Interviewer: The starting design is a nanobody against a putative tail fiber protein from Blautia, specifically its gp53-like C-terminal domain.

Target: MAIQTGRVTITPKPNEPTMKKVTFPKPFKSQPGVVMTVISSVPGTNVLGIGTSNNTKDGFEAYVTRINDTETIMVWVAIGPM

Nanobody: QVQLQESGGGLVQPGGSLRLSCAASGSSISNYFLGWYRQPPGKQREWVATITNDGNELYADSVKGRFAISRDNAKNTVYLQMNDLKPEDTAVYYCNAQDSDERSWGQGTQVTVSS

Predicted structure:
């Protein structure tokens, strides 16, 4: 099992989900587990939700819904076989 | 470079149902977040629903429990099932596809809920 981590920065469109593709620095052998949370300067305020989608050995799509267009930084950790 | 074309709009009575379709061409929808937006008369366009590329469904509060978004990647099509329609649902409905850098929009289909 190997660990990769990184950050993804999204400038949201207000009141709708905004997505950004994340590519792992090195592909996993197979689909990893991914967890993600917000580390913005104002965490929890005005963020309606976050999530990940299409988790594959090569990456995933991060998304955030926020009530404004404040740049949102999220940290992610992926764990899987290499 | 995905192109989107909506269909299925029309006139319906309050409490009725409609199913909107959005056919995509130029690219497979499998890697896109797909969504529905609407522009009521005299108002700005507002988000209605999104379905992620994994099939997770997200809804605006105003339509939860009444609308259902779905996708059929084999037909390159996204749908919006609208139930229990209300006069305030009257709007031009737009289909949307999103990736990291770009958003693509359809041309819209009119939904009118009127007695």
């Amino acid at each position: 099992m190997a660990i990769q981590t990184g950050r993804v920065t999204i400038t949201p469109k207000p009141n709708e989900p905004t997505m950004k593709k994340v590519t792992f620095p090195k592909p996993f052998k197979s689909q990893p587990g991914v967890v993600m949370t917000v580390i913005s300067s104002v965490p929890g305020t005005n963020v309606l939700g976050i999530g990940t989608s299409n988790n594959t050995k090569d990456g995933f799509e991060a998304y955030v819904t926020r009530i404004n267009d404040t740049e949102t930084i999220m940290v992610w950790v992926a764990i899987g076989p290499m | 470079q995905v192109q989107l074309q909506e269909s299925g709009g029309g006139l319906v009575q309050p409490g009725g149902s409609l199913r909107l379709s959005c056919a995509a061409s130029g690219s497979s929808i499998s890697n896109y977040f797909l969504g529905w937006y609407r522009q009521p008369p005299g108002k700005q366009r507002e988000w209605v629903a999104t379905i992620t590329n994994d099939g997770n469904e997200l809804y605006a509060d105003s339509v939860k429990g009444r609308f259902a978004i779905s996708r059929d990647n084999a037909k390159n099509t996204v749908y919006l099932q609208m139930n229990d329609l209300k006069p305030e649902d009257t709007a031009v409905y737009y289909c949307n596809a999103q990736d990291s850098d770009e958003r693509s929009w359809g041309q819209g289909t009119q939904v009118t809920v009127s007695s």

How does it sit?

Designer: Structures and binding outcomes here are all computed, never measured. Numbering runs sequentially along each chain, without an antibody scheme. The binder's Phe33 rests on target Met19, Ser53, Glu61 and Tyr63, with CDR2 alongside. Framework residues meet target Glu16 and Pro17, while CDR3 follows the strand from Thr18 to Lys21. Each round is compared with the parent sequence, the best so far, which only an improvement replaces.

Interviewer: Is the effect of D54E+S100I on affinity positive, negative, or null?

Designer: Strongly negative, as predicted. In the parent, Asp54 hydrogen-bonds to target Ser53 and Asn54, and Ser100 to the target's Lys21 backbone. The variant has no reliable pose, so neither edit can be singled out.

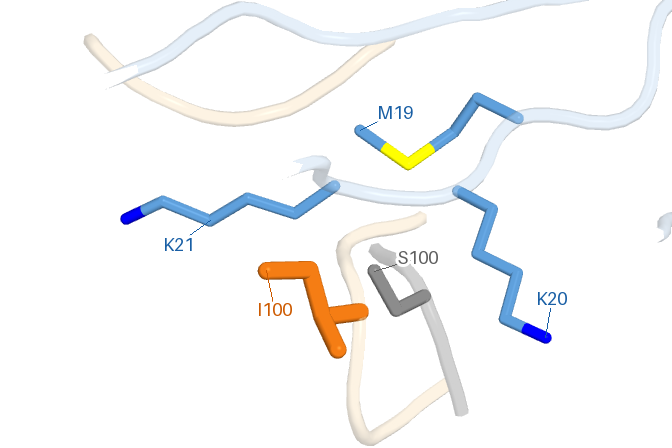
S100I overlaid on the parent's pose near target Met19, Lys20 and Lys21, with the old side chain gray, the new orange and target residues blue. Here and below, any dashes link polar atoms that lie close in one sampled model; only those that persist from model to model count as bonds in the text.

Interviewer: Would you classify N53T as affinity-enhancing, affinity-reducing, or neutral?

Designer: Affinity-enhancing in the model, so it carries forward. Threonine keeps the hydrogen bonds to target Ser53 and Glu61 but leans on Glu61 instead of Asn54. The binder's Asp99 also gains a salt bridge to target Lys21, which may outweigh contacts its Asp54 loses.

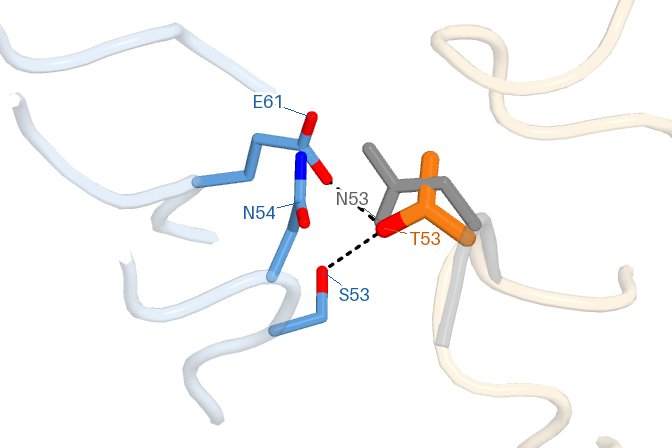
N53T beside target Ser53, Asn54 and Glu61.

Interviewer: Hypothetically, would F33W+D101Q make binding worse or better?

Designer: Neither, by prediction. Tryptophan adds a hydrogen bond to target Glu61 but leaves Ser53, and CDR2 trades some contacts for others. Binder position 101 finds no lasting partner with either residue.

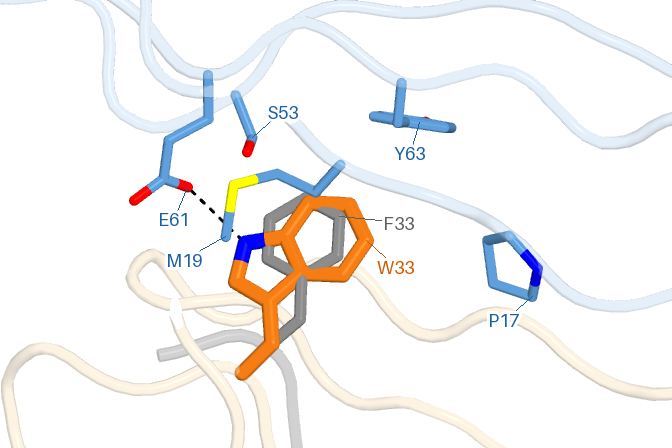
F33W among target Pro17, Met19, Ser53, Glu61 and Tyr63.

Interviewer: What effect does S100N+D101Q have on affinity?

Designer: A positive predicted effect, and both edits join the parent sequence. Asn100 keeps serine's bond to the target's Lys21 backbone. Gln101 now lies against target Ile10, Thr18 and Lys20, bonds to the Thr11 backbone, and pairs backbone to backbone with Met19. Since glutamine made no such contacts beside Ser100, the edits may cooperate.

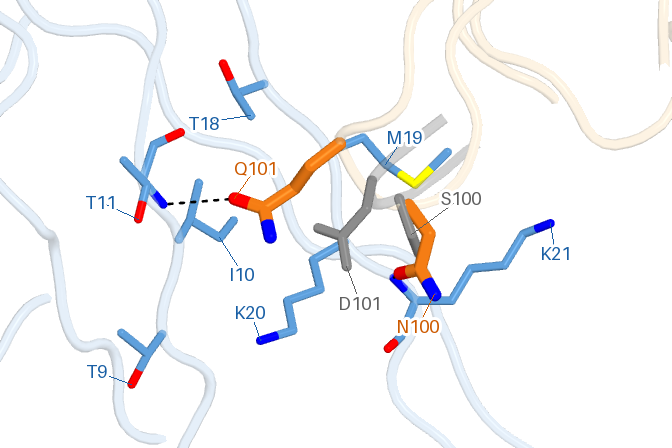
S100N+D101Q by target Ile10, Thr11 and Thr18 through Lys21.

Interviewer: How would you classify T52G+D54W?

Designer: Sharply affinity-reducing in the prediction, with no dependable pose. Glycine removes the side chain touching target Tyr63, and tryptophan puts bulk where aspartate met target Ser53 and Asn54. Either could be responsible.

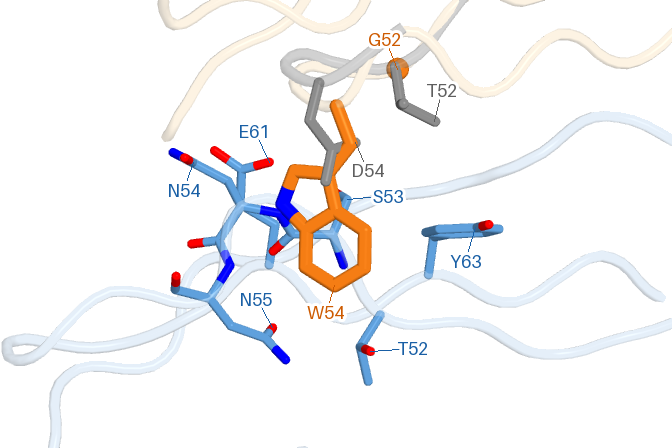
T52G+D54W overlaid on the parent's pose near target Ser53, Asn54, Glu61 and Tyr63.

Interviewer: Would T50Y+T52F+Q98W bind worse or better?

Designer: Much worse, the model says. Tyr50 and Phe52 touch more of the target, including Met19, but Trp98 loses glutamine's hydrogen bonds to the target backbone at Pro17 and Met19. The salt bridge to target Lys21 goes too. Added bulk seems a poor substitute for those polar contacts.

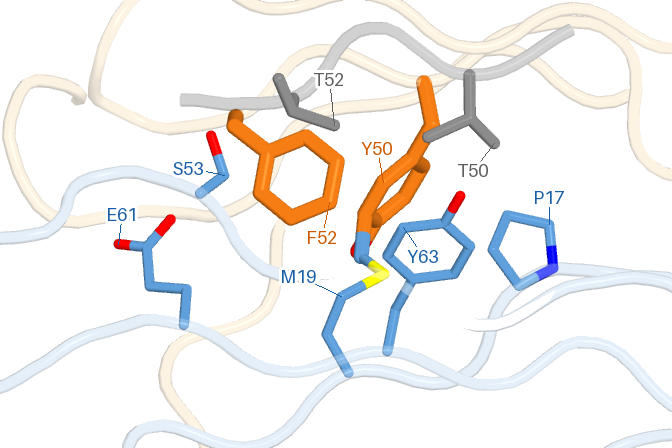
T50Y and T52F against target Pro17, Met19, Ser53, Glu61 and Tyr63.

Interviewer: Is Q98R+Q101D+E102D positive, negative, or null?

Designer: Strongly negative for computed affinity. Arg98 gains a salt bridge to target Glu16 but gives up Thr18 and Met19. Asp101 loses all of glutamine's steady contacts, and binder position 102 has none before or after. CDR3's weakened hold on the strand probably explains it.

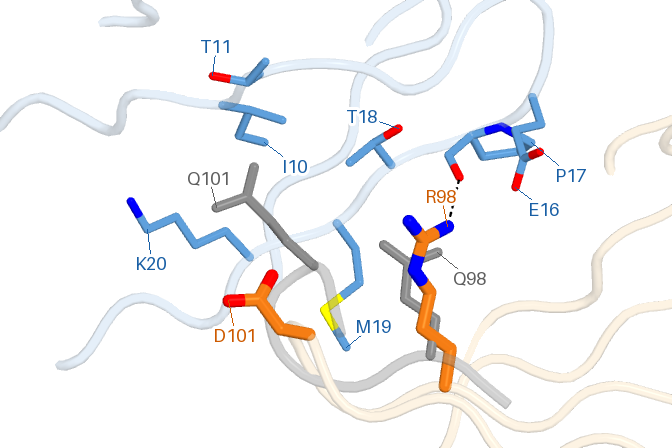
Q98R and Q101D near target Ile10, Thr11 and Glu16 through Lys20.

Interviewer: Which class does T53R+D54E fall into?

Designer: Predicted affinity-reducing, by a wide margin. Thr53's bond to target Glu61 and Asp54's to target Asn54 are at stake, and no trustworthy pose emerges. Arginine might seem to suit Glu61, but two longer side chains may crowd this spot.

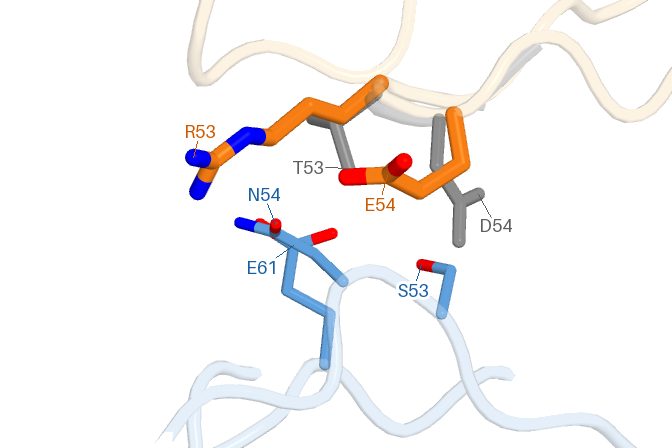
T53R+D54E overlaid on the parent's pose by target Ser53, Asn54 and Glu61.

Interviewer: Would N100G make binding worse or better?

Designer: Worse, as modelled. Glycine loses the bond to the target's Lys21 backbone and only grazes Met19 and Lys20. The binder's Gln98 and Gln101 also shed contacts, suggesting that asparagine steadies the loop.

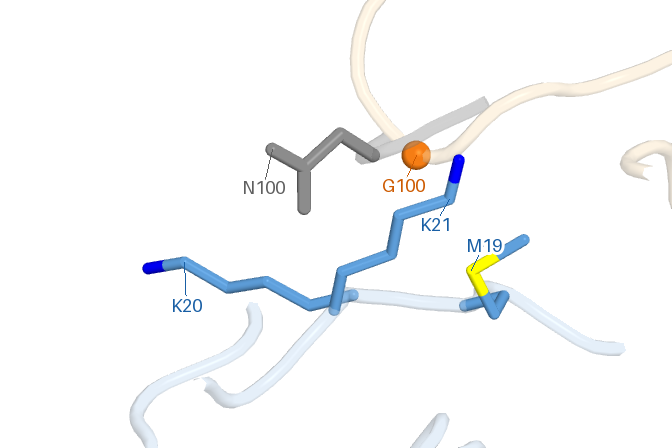
N100G beside target Met19, Lys20 and Lys21.

Interviewer: What is the effect of T52A?

Designer: Strongly negative in the prediction, with no reliable pose. Threonine merely touches target Tyr63, which hardly explains so large a loss. It may also support CDR2's shape.

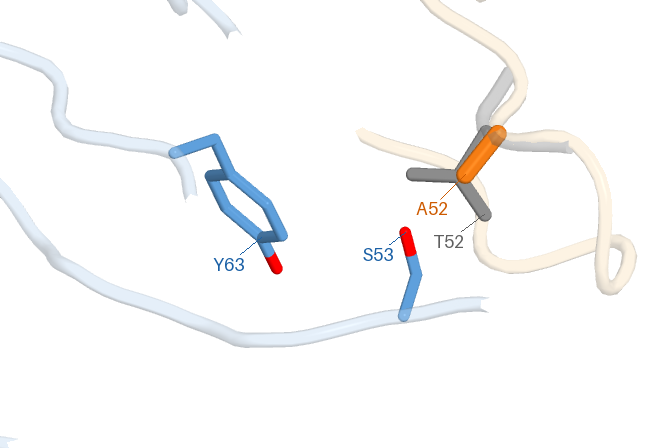
T52A near target Ser53 and Tyr63.

Interviewer: How do you classify F33W+D54N?

Designer: Neutral for predicted affinity. Tryptophan again bonds to target Glu61. The binder's new Asn54 bonds to target Ser53 instead of the target's Asn54 backbone, so aspartate's charge appears dispensable here.

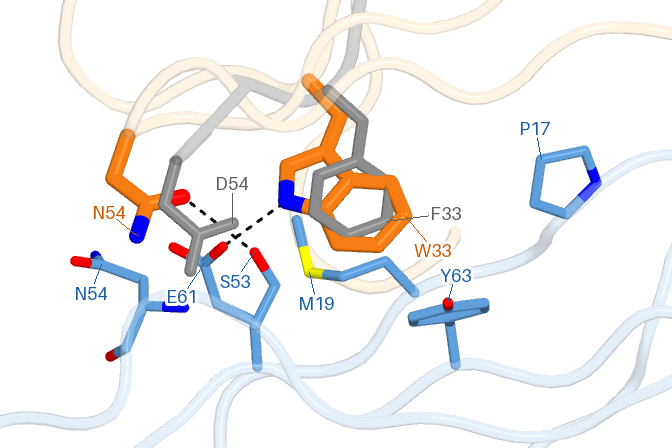
F33W+D54N with target Pro17, Met19, Ser53, Asn54, Glu61 and Tyr63.

Interviewer: Hypothetically, is N31I+N56D worse or better for binding?

Designer: Much worse by prediction, without a credible pose. In the parent, Asn31 bonds through its backbone to target Lys21, and Asn56 only brushes target Tyr63. These modest contacts leave the cause unclear.

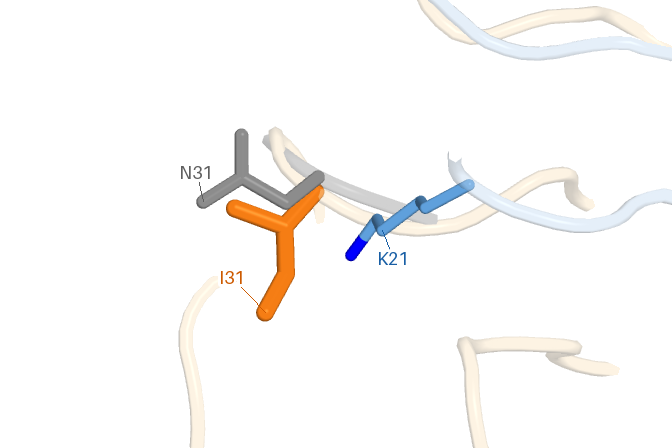
N31I overlaid on the parent's pose beside target Lys21.

Interviewer: Is F33D positive, negative, or null?

Designer: Strongly negative for modelled affinity, and the pose becomes uncertain. Aspartate removes the ring covering target Met19 and Tyr63 and would put a negative charge near Glu61. Both plausibly hurt.

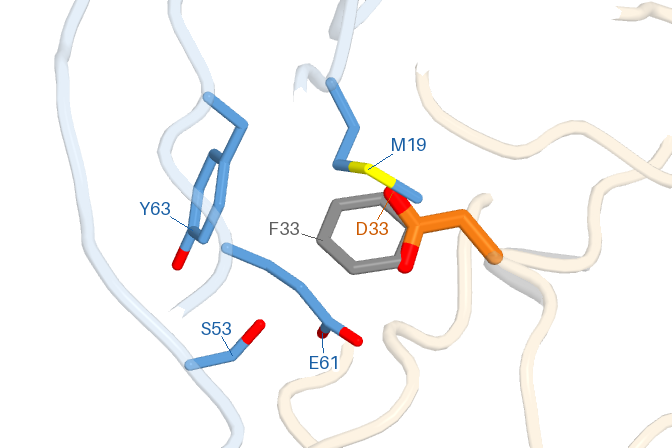
F33D overlaid on the parent's pose among target Met19, Ser53, Glu61 and Tyr63.

Interviewer: And how would you classify F33V?

Designer: Heavily affinity-reducing in the model, again with no dependable pose. Valine is hydrophobic but probably too short to span target Met19 and Tyr63, as phenylalanine and tryptophan do.

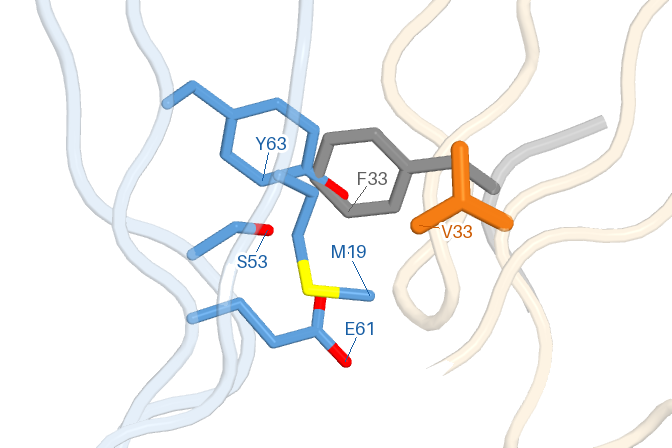
F33V among target Met19, Ser53, Glu61 and Tyr63.

Interviewer: Would N31D+F33W+T50Y make binding worse or better?

Designer: Better, as predicted, and all three enter the parent sequence. Asp31 keeps its backbone bond to target Lys21, whose charge may suit it. Trp33 bonds to target Glu61, and Tyr50 takes over threonine's contact with target Pro17. No edit is isolated: F33W appeared earlier in neutral variants, and T50Y in a much poorer one.

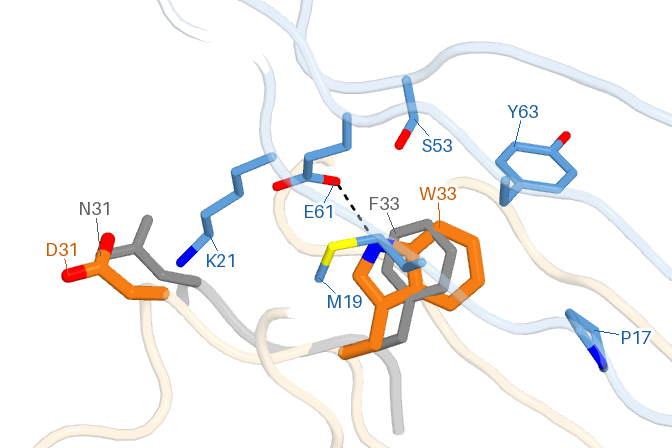
N31D and F33W near target Pro17, Met19, Lys21, Ser53, Glu61 and Tyr63.

Interviewer: What effect does L58M have on affinity?

Designer: Null in the prediction, so leucine stays. Both touch target Pro17 and Tyr63, apparently offering equivalent hydrophobic cover.

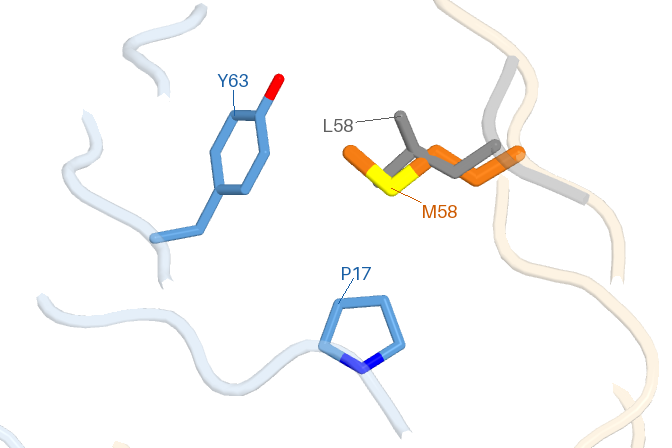
L58M against target Pro17 and Tyr63.

Interviewer: Which design comes out best?

Designer: The one carrying N31D+F33W+T50Y+N53T+S100N+D101Q. It has a confidently modelled interface and is predicted to bind far better than the start.

Final sequence: QVQLQESGGGLVQPGGSLRLSCAASGSSISDYWLGWYRQPPGKQREWVAYITTDGNELYADSVKGRFAISRDNAKNTVYLQMNDLKPEDTAVYYCNAQDNQERSWGQGTQVTVSS

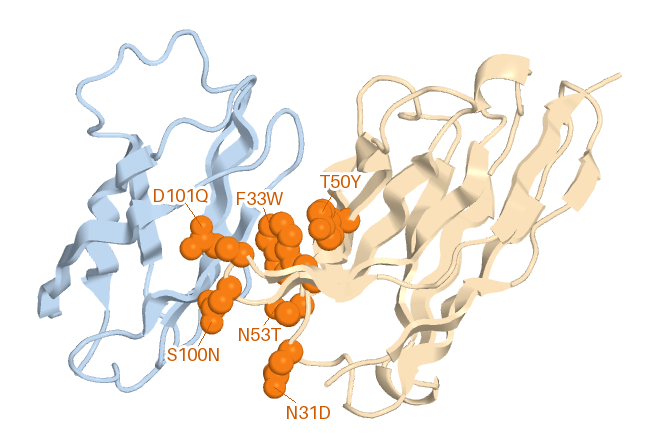
The final complex, with the target pale blue, the binder pale orange and changed side chains as orange spheres.

Interviewer: What does this target want from a binder?

Designer: The predictions favor an aromatic ring at binder position 33, over target Met19 and Tyr63, and compact polar residues at binder positions 52 to 54, beside target Ser53, Asn54 and Glu61. In CDR3, they favor Gln98, Asn100 and Gln101 hydrogen-bonding to the target's backbone, with Asp99 and Arg103 pairing with target Lys21 and Glu16. The binder's Trp47, Tyr50 and a leucine or methionine at 58 cover target Pro17.

They argue against aspartate or valine at binder position 33, shrinking its Thr52, and glycine at 100. Larger side chains at binder positions 52 to 54 and replacements for Gln98 also look risky, though those appear only alongside other edits.